Sequence changes in a nanobody designed against a Herpotrichiellaceae ABM domain-containing protein

The target is an ABM domain-containing protein from Herpotrichiellaceae, possibly one domain of the full protein.

Target sequence: MATPSQLFNPVAQTTLLVTIYISPTDLPAFLTAMRPCWQACSREPECIFFDVHHSASEPGTIQLVEVWTKDEKWFQEHQLTKSYYEPYLKITEPMWVKPRKMEYFERLGGWCYVDGKYLEGVQVT

Starting nanobody (VHH), numbered sequentially along the chain: QVQLVESGGGSVQAGGSLRLSCAASGNISSIKTMGWFRQAPGKEREGVAALRTGSGNTYYADSVKGRFTVSLDNAKNTVYLQMNSLKPEDTALYYCAAVPYFLIDFRPPAEYYKYWGQGTQVTVSA

A model of the two together, with the target as the first chain:
């Protein structure tokens, strides 16, 4: 019998969803503090996707959608040693109204699609 | 490598106070997060408090918030846990732990901590 991950046809890439909860009035300052960290992450060879979203229904709720070519253990032990996280966390952690939510997902082969227009009209690194 | 040595454990009556110390040595400049854990007999090890060494931001378990304070003395490379208003349910073996990375949430899982001390016993009698 195949394992659950073989039944889902996974690829060697990890989706990380980070949900962050702040006061809506802090959103401009949060995004300003996040920009350099987001830029540094997006330049890492292991980072292949990194979008920042704001909830349509819950003002002040932010979700990061990241795809990395390494697993959760590598991310924790190698990516999270990068010193460029420090200024971002120093400024933004006091803004958190509750703990962030972190979720790791395997990407499923055969279920990946992006239109060639994905970056049209949006700011890129 | 980082070495951690706890001290300051002992016995105290309920309502009393103790101050635990965790002296760090070795490659301590790489440490991003330090935390205190405890394990009571028959229970799982639980996170008590954590501190980011750079920013000084702290995090506490709900069961100790307002009673315990974690702090860092950079000159001595020592993390302290000030425990006030102690209760019998605070009786446990207390561990200092550290990692060279930024942990993702306020209550980091024990399995992500890389360096551990030997533990120091705290006993609170009714």
């Amino acid at each position: 019998m195949a394992t659950p991950s073989q039944l889902f046809n996974p690829v060697a890439q990890t989706t990380l969803l980070v949900t962050i909860y702040i006061s809506p009035t802090d959103l401009p300052a949060f995004l300003t503090a996040m920009r350099p960290c987001w830029q540094a992450c997006s330049r890492e060879p292991e980072c292949i996707f990194f979008d920042v979203h704001h909830s349509a229904s819950e003002p002040g709720t932010i979700q990061l959608v990241e795809v990395w070519t390494k697993d959760e253990k590598w991310f924790q032990e190698h990516q999270l040693t990068k010193s460029y996280y420090e200024p971002y966390l120093k400024i933004t952690e006091p803004m958190w109204v509750k703990p962030r939510k972190m979720e790791y997902f395997e990407r499923l082969g055969g279920w990946c699609y992006v239109d060639g227009k994905y970056l049209e009209g949006v700011q890129v690194t | 490598q980082v070495q951690l040595v706890e001290s300051g454990g002992g016995s105290v009556q309920a309502g009393g106070s103790l101050r635990l110390s965790c002296a760090a040595s070795g490659n301590i400049s790489s440490i991003k997060t330090m935390g205190w854990f405890r394990q009571a007999p028959g229970k799982e090890r639980e996170g008590v408090a954590a501190l980011r060494t750079g920013s000084g931001n702290t995090y506490y378990a709900d069961s100790v918030k307002g009673r315990f304070t974690v702090s860092l003395d950079n000159a001595k490379n020592t993390v302290y846990l000030q425990m006030n208003s102690l209760k019998p349910e605070d009786t446990a073996l207390y561990y200092c732990a550290a990692v060279p990375y930024f942990l993702i949430d306020f209550r980091p899982p024990a399995e992500y901590y890389k360096y551990w001390g030997q533990g120091t016993q705290v006993t609170v009698s009714a």

All structures and binding outcomes described here are computational predictions, not measurements.

Phe102→Val, in the nanobody's CDR3, is predicted to impair binding. The change replaces an aromatic ring with a short, branched side chain. Neither the starting sequence nor the variant has a reliably modelled position on the target, so the loss cannot be traced to a contact.

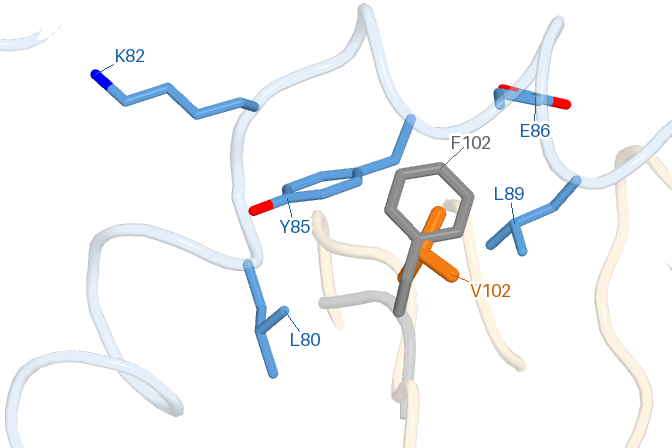
Phe102→Val near target Leu80, Tyr85, Glu86 and Leu89, with the old side chain in gray, the new one in orange and target residues in blue. These views use one predicted model apiece and draw its polar contacts as dashes; the description keeps to bonds found in a majority of the models.

Asp105→Glu, also in CDR3, has essentially no predicted effect. It keeps the negative charge and lengthens the side chain by a methylene group. The binding mode remains uncertain, and the starting sequence stays as the parent sequence.

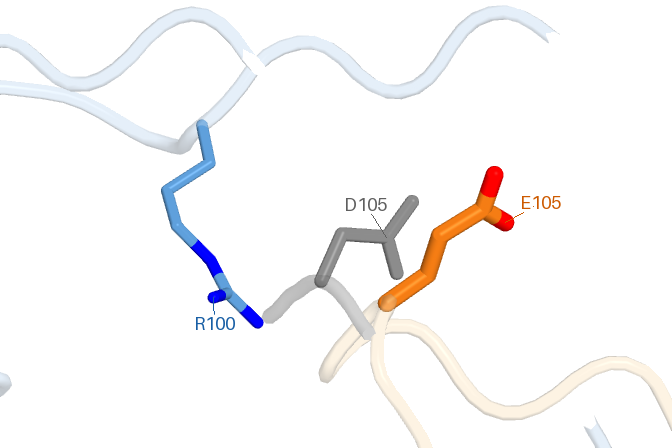
Asp105→Glu, shown with target Arg100.

Tyr101→Phe is computed to be unfavorable. This CDR3 change removes the hydroxyl while preserving the ring, but without a dependable model of either complex, no interaction can be assigned to that hydroxyl.

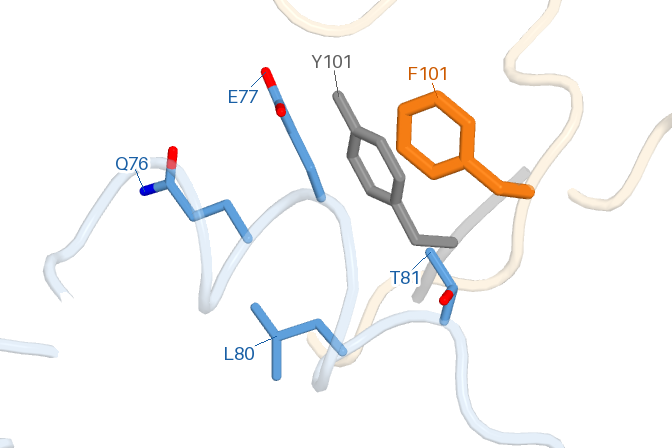
Tyr101→Phe beside target Gln76, Glu77, Leu80 and Thr81.

For Phe102→Leu, the predicted effect is negative. Leucine is closer to phenylalanine in size than valine is, yet it also falls short. Although the placement is still unresolved, the two results suggest that hydrophobicity alone is insufficient at this CDR3 position.

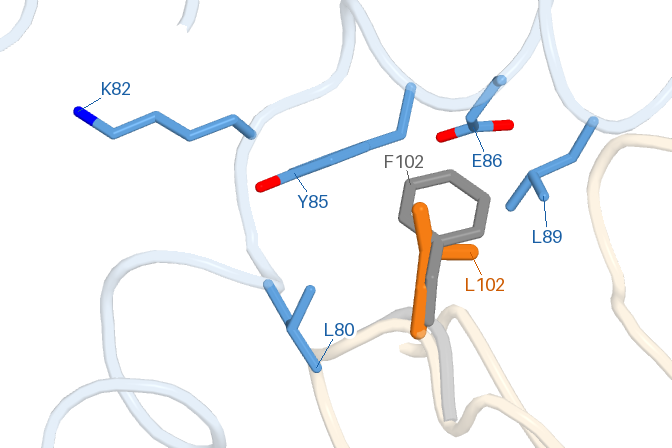
Phe102→Leu with target Leu80, Lys82, Tyr85, Glu86 and Leu89.

In CDR2, Asn57→Lys is predicted to impair binding. A long, flexible, positively charged side chain replaces a small neutral amide. The variant finds no well-defined orientation on the target, leaving the cause open.

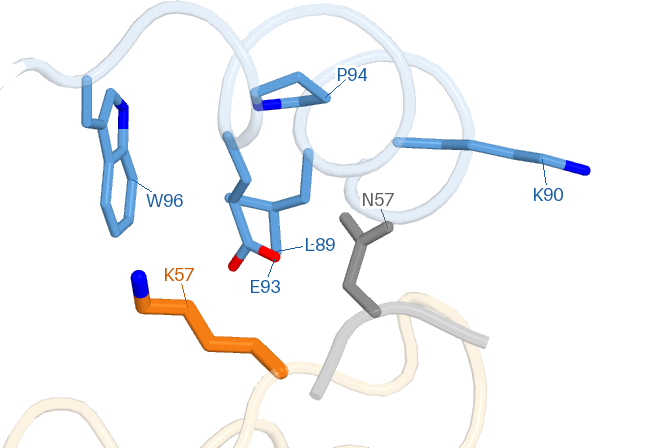
Asn57→Lys near target Leu89, Lys90, Glu93, Pro94 and Trp96.

Ser55→Asn, in the same loop, is computed to be unfavorable. The position stays polar but becomes bulkier. No trustworthy contacts are available to explain the result, and the parent sequence is still the starting one.

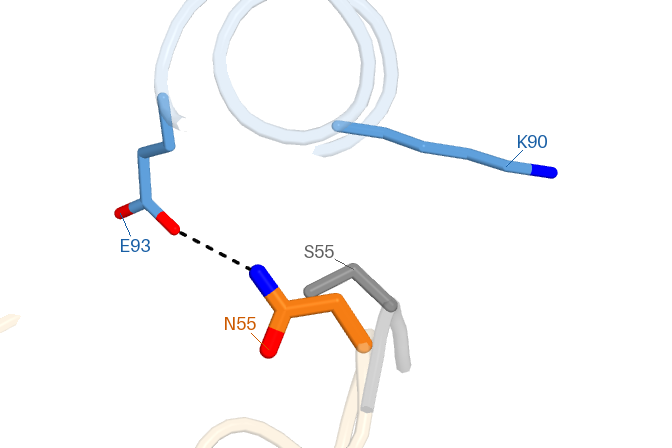
Ser55→Asn alongside target Lys90 and Glu93.

Asn57→Tyr is predicted to improve binding. The nanobody now adopts a well-defined position, with Tyr57 of CDR2 lying against the target's helical Glu93 and loop residue Trp96. An aromatic ring offers a broad, rigid surface to the tryptophan and to the aliphatic part of the glutamate, which probably explains why it achieves what asparagine and lysine do not. This variant becomes the parent sequence.

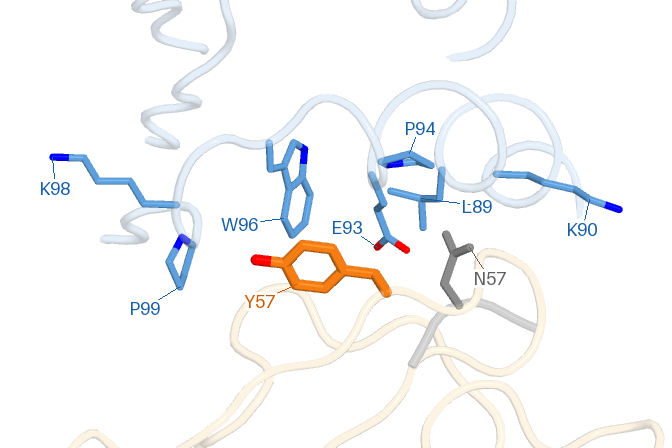
Asn57→Tyr with target residues including Glu93, Trp96, Lys98 and Pro99.

Tested again on the Tyr57 background, Phe102→Leu has a strongly negative predicted effect. In the parent sequence, the nanobody's Phe102 rests on Tyr85, Glu86 and Leu89 of a target helix, and its backbone forms a hydrogen bond with the backbone of target Leu80. With leucine, the complex is no longer reliably placed. The flat ring probably covers this patch, and supports the backbone pairing, in a way that neither leucine nor valine can.

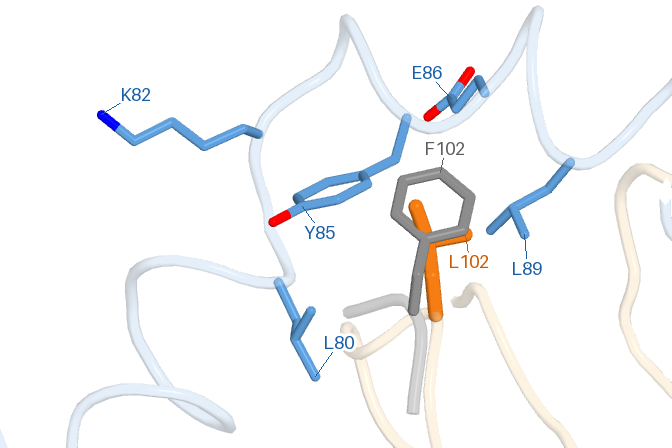
Phe102→Leu on the Tyr57 background, with target Leu80, Tyr85, Glu86 and Leu89.

Tyr101→Ser is computed to be favorable. The CDR3 tyrosine contacts target Gln76, Glu77, Leu80 and Thr81, whereas serine keeps only Leu80 and Thr81, and the nanobody's Leu103 gains contact with Gln76. A smaller residue may let the loop settle more comfortably against the helix. Since phenylalanine keeps the bulk, drops the hydroxyl and fares worse than tyrosine, a small polar side chain appears to suit the site. Ser101 is carried forward with Tyr57.

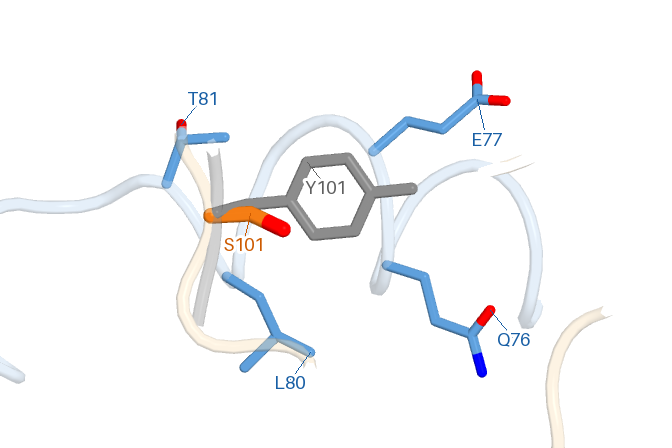
Tyr101→Ser beside target Gln76, Glu77, Leu80 and Thr81.

Ser55→Asp is predicted to impair binding severely. Ser55 of CDR2 sits against target Lys90 and Glu93 and hydrogen bonds to the glutamate; the variant has no dependable binding mode. Aspartate would bring a negative charge next to Glu93 while removing the hydrogen bond donor. Neutral asparagine is also unfavorable, so size or geometry probably matters as well as charge.

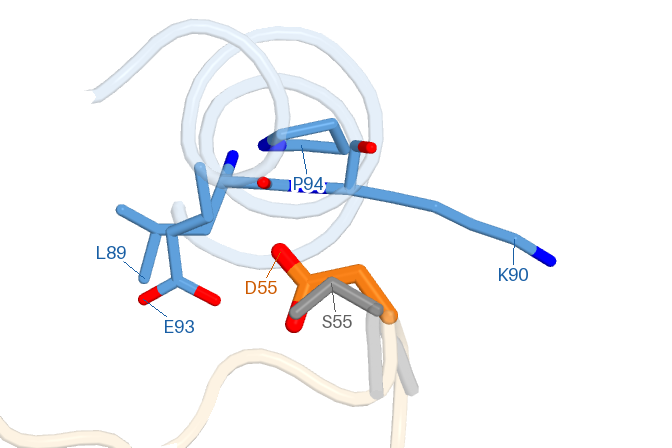
Ser55→Asp, with the variant laid onto the parent sequence's pose near target Lys90 and Glu93.

The predicted effect of Tyr112→Lys is negative. The CDR3 tyrosine packs against target Gln76, while lysine forms a hydrogen bond to that residue instead, and the nanobody's Leu103 loses its own contact with it. An exposed hydrogen bond from a flexible side chain probably compensates poorly for the surface that a ring covers.

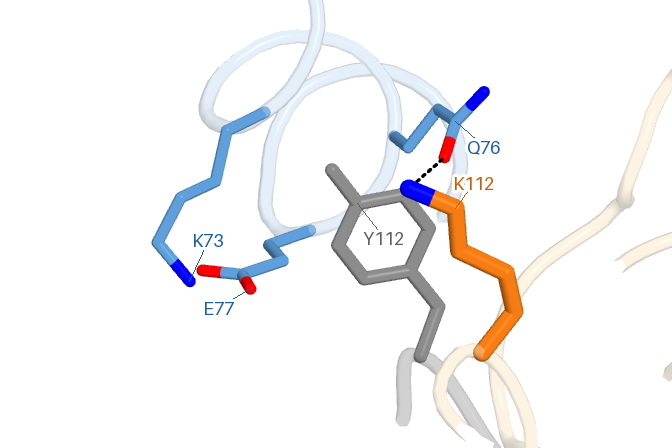
Tyr112→Lys with target Lys73, Gln76 and Glu77.

Gly54→Asp is computed to be highly unfavorable. The CDR2 glycine only grazes target Glu86 and Lys90, yet replacing it leaves the nanobody's placement uncertain. Any side chain may crowd this spot or disturb a turn that depends on glycine's backbone freedom, and a carboxylate could also be repelled by Glu86.

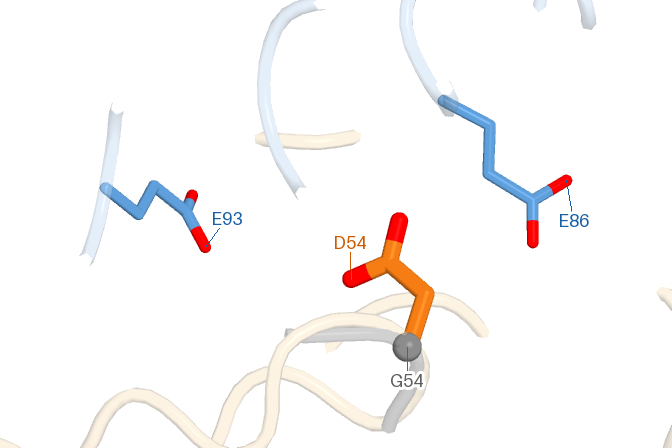
Gly54→Asp near target Glu86 and Glu93.

Tyr57→Ser has a large negative predicted effect. Serine hydrogen bonds to target Glu93, but the ring's packing against Glu93 and Trp96 is gone. Elsewhere, the nanobody's Tyr59 loses target Pro99, and its Leu103 loses target Gln76. Together with the asparagine and lysine results, this suggests that position 57 contributes mainly through aromatic surface, which a polar contact does not replace.

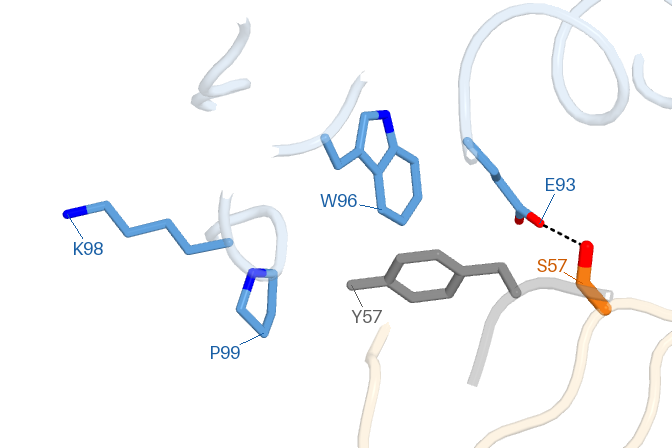
Tyr57→Ser with target Glu93, Trp96, Lys98 and Pro99.

Pro100→Asn, in CDR3, is predicted to improve binding. Both residues make only marginal contact with target Thr81, so direct interactions do not explain the gain. Farther along the loop, Asp105 begins to pack against Met102 on a target strand, while Ser101 and Leu103 give up their packing on target Leu80 and Gln76, respectively. Removing proline's backbone constraint may allow CDR3 to reseat itself. Asn100 joins Tyr57 and Ser101 in the parent sequence.

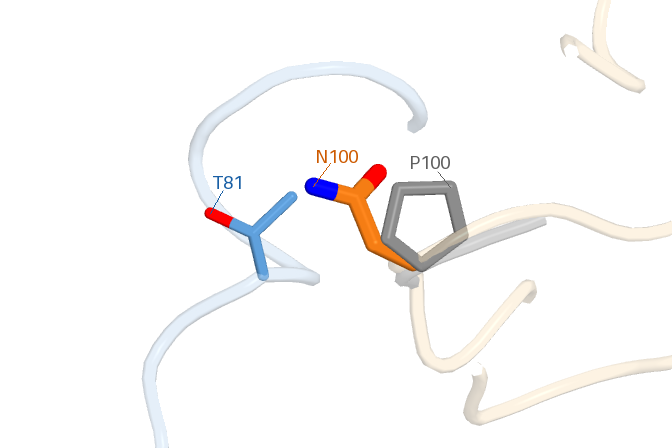
Pro100→Asn next to target Thr81.

Phe106→Arg is computed to be strongly unfavorable. The CDR3 phenylalanine lies against target Trp96, whereas arginine makes no persistent contact with the target. The backbone of the nanobody's Ile104 also loses its hydrogen bonds to target Gln76 and Arg100. Ser101 and Leu103 recover their packing on target Leu80 and Gln76, but this does not offset the losses. The aromatic contact probably helps hold the loop in position for its backbone hydrogen bonds.

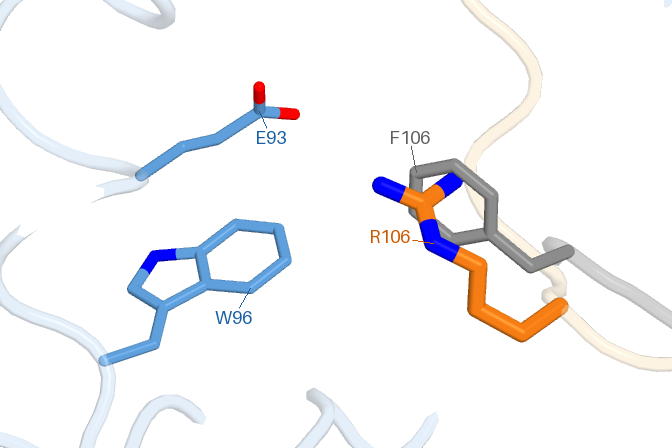
Phe106→Arg with target Glu93 and Trp96.

For Arg52→Leu, the predicted effect is sharply negative. Arg52 of CDR2 packs against target Glu93 and forms a salt bridge with it, despite lying close to the like charge of target Arg100. Leucine is shorter and uncharged, and the variant cannot be placed with confidence. The salt bridge thus appears to be worth more than any relief from the nearby repulsion.

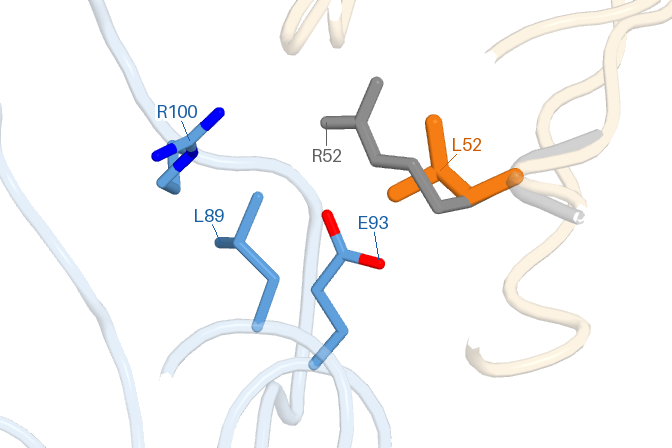
Arg52→Leu, with the variant laid onto the parent sequence's pose near target Leu89, Glu93 and Arg100.

Gly54→Phe is predicted to impair binding greatly. Where glycine hardly reaches the target, the ring packs against its Glu86, Leu89 and Lys90, and the nanobody's Phe102 gains contact with target Thr81. However, Ser55 loses its packing on target Lys90, and Ile104 loses its backbone hydrogen bond to target Gln76. The added bulk seems to shift both CDR2 and CDR3. As both an acidic and an aromatic residue are strongly unfavorable here, the position probably needs glycine's small size or flexibility.

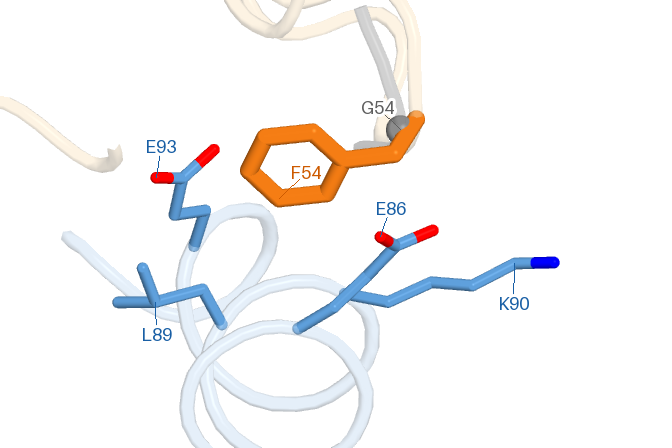
Gly54→Phe with target Glu86, Leu89, Lys90 and Glu93.

The best design overall carries Asn57→Tyr + Pro100→Asn + Tyr101→Ser. It is predicted to bind far better than the starting sequence, and its interface is modelled with confidence.

Final sequence: QVQLVESGGGSVQAGGSLRLSCAASGNISSIKTMGWFRQAPGKEREGVAALRTGSGYTYYADSVKGRFTVSLDNAKNTVYLQMNSLKPEDTALYYCAAVNSFLIDFRPPAEYYKYWGQGTQVTVSA

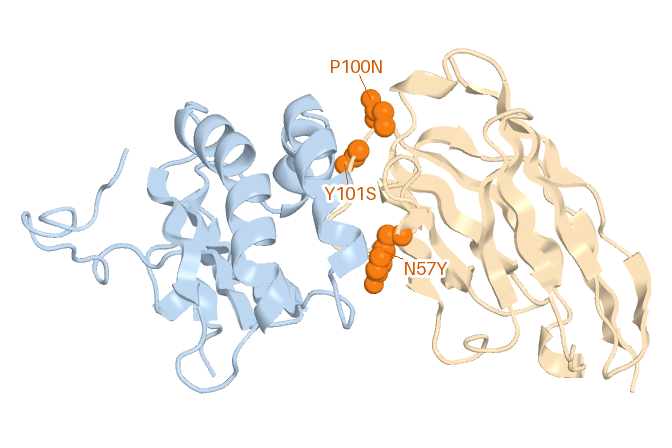
The final complex, with the target in pale blue, the nanobody in pale orange and the side chains that differ from the start as orange spheres.

The predictions favor a binder that presents aromatic rings to several parts of this target. Tyr57 and Phe106 both engage target Trp96, Phe102 covers the helical patch of Tyr85, Glu86 and Leu89, and Tyr112 rests on Gln76 and Glu77. Every non-aromatic replacement tried for these residues is computed to be unfavorable. Around target Glu93, the models favor a positive charge at position 52 and a small hydrogen bond donor at 55, with glycine kept at 54.

In CDR3, the predictions favor asparagine over proline at position 100 and a small polar residue at 101, where the final serine hydrogen bonds to the backbone of target Gln76. The nanobody's Ile104 packs against target Val18, Leu80 and Met102, with backbone hydrogen bonds to Gln76 and Arg100. Its Lys32, in CDR1, forms a salt bridge with target Glu86, and its Tyr59 contacts target Pro99. These three nanobody residues are not varied, so their importance is inferred from the model alone.

The changes to avoid, on these predictions, are acidic or larger residues at positions 54 and 55, loss of the charge at 52, and the exchange of ring packing for a lone hydrogen bond. Added contact appears to be of little use when it comes at the cost of the CDR3 backbone's hydrogen bonds to the target.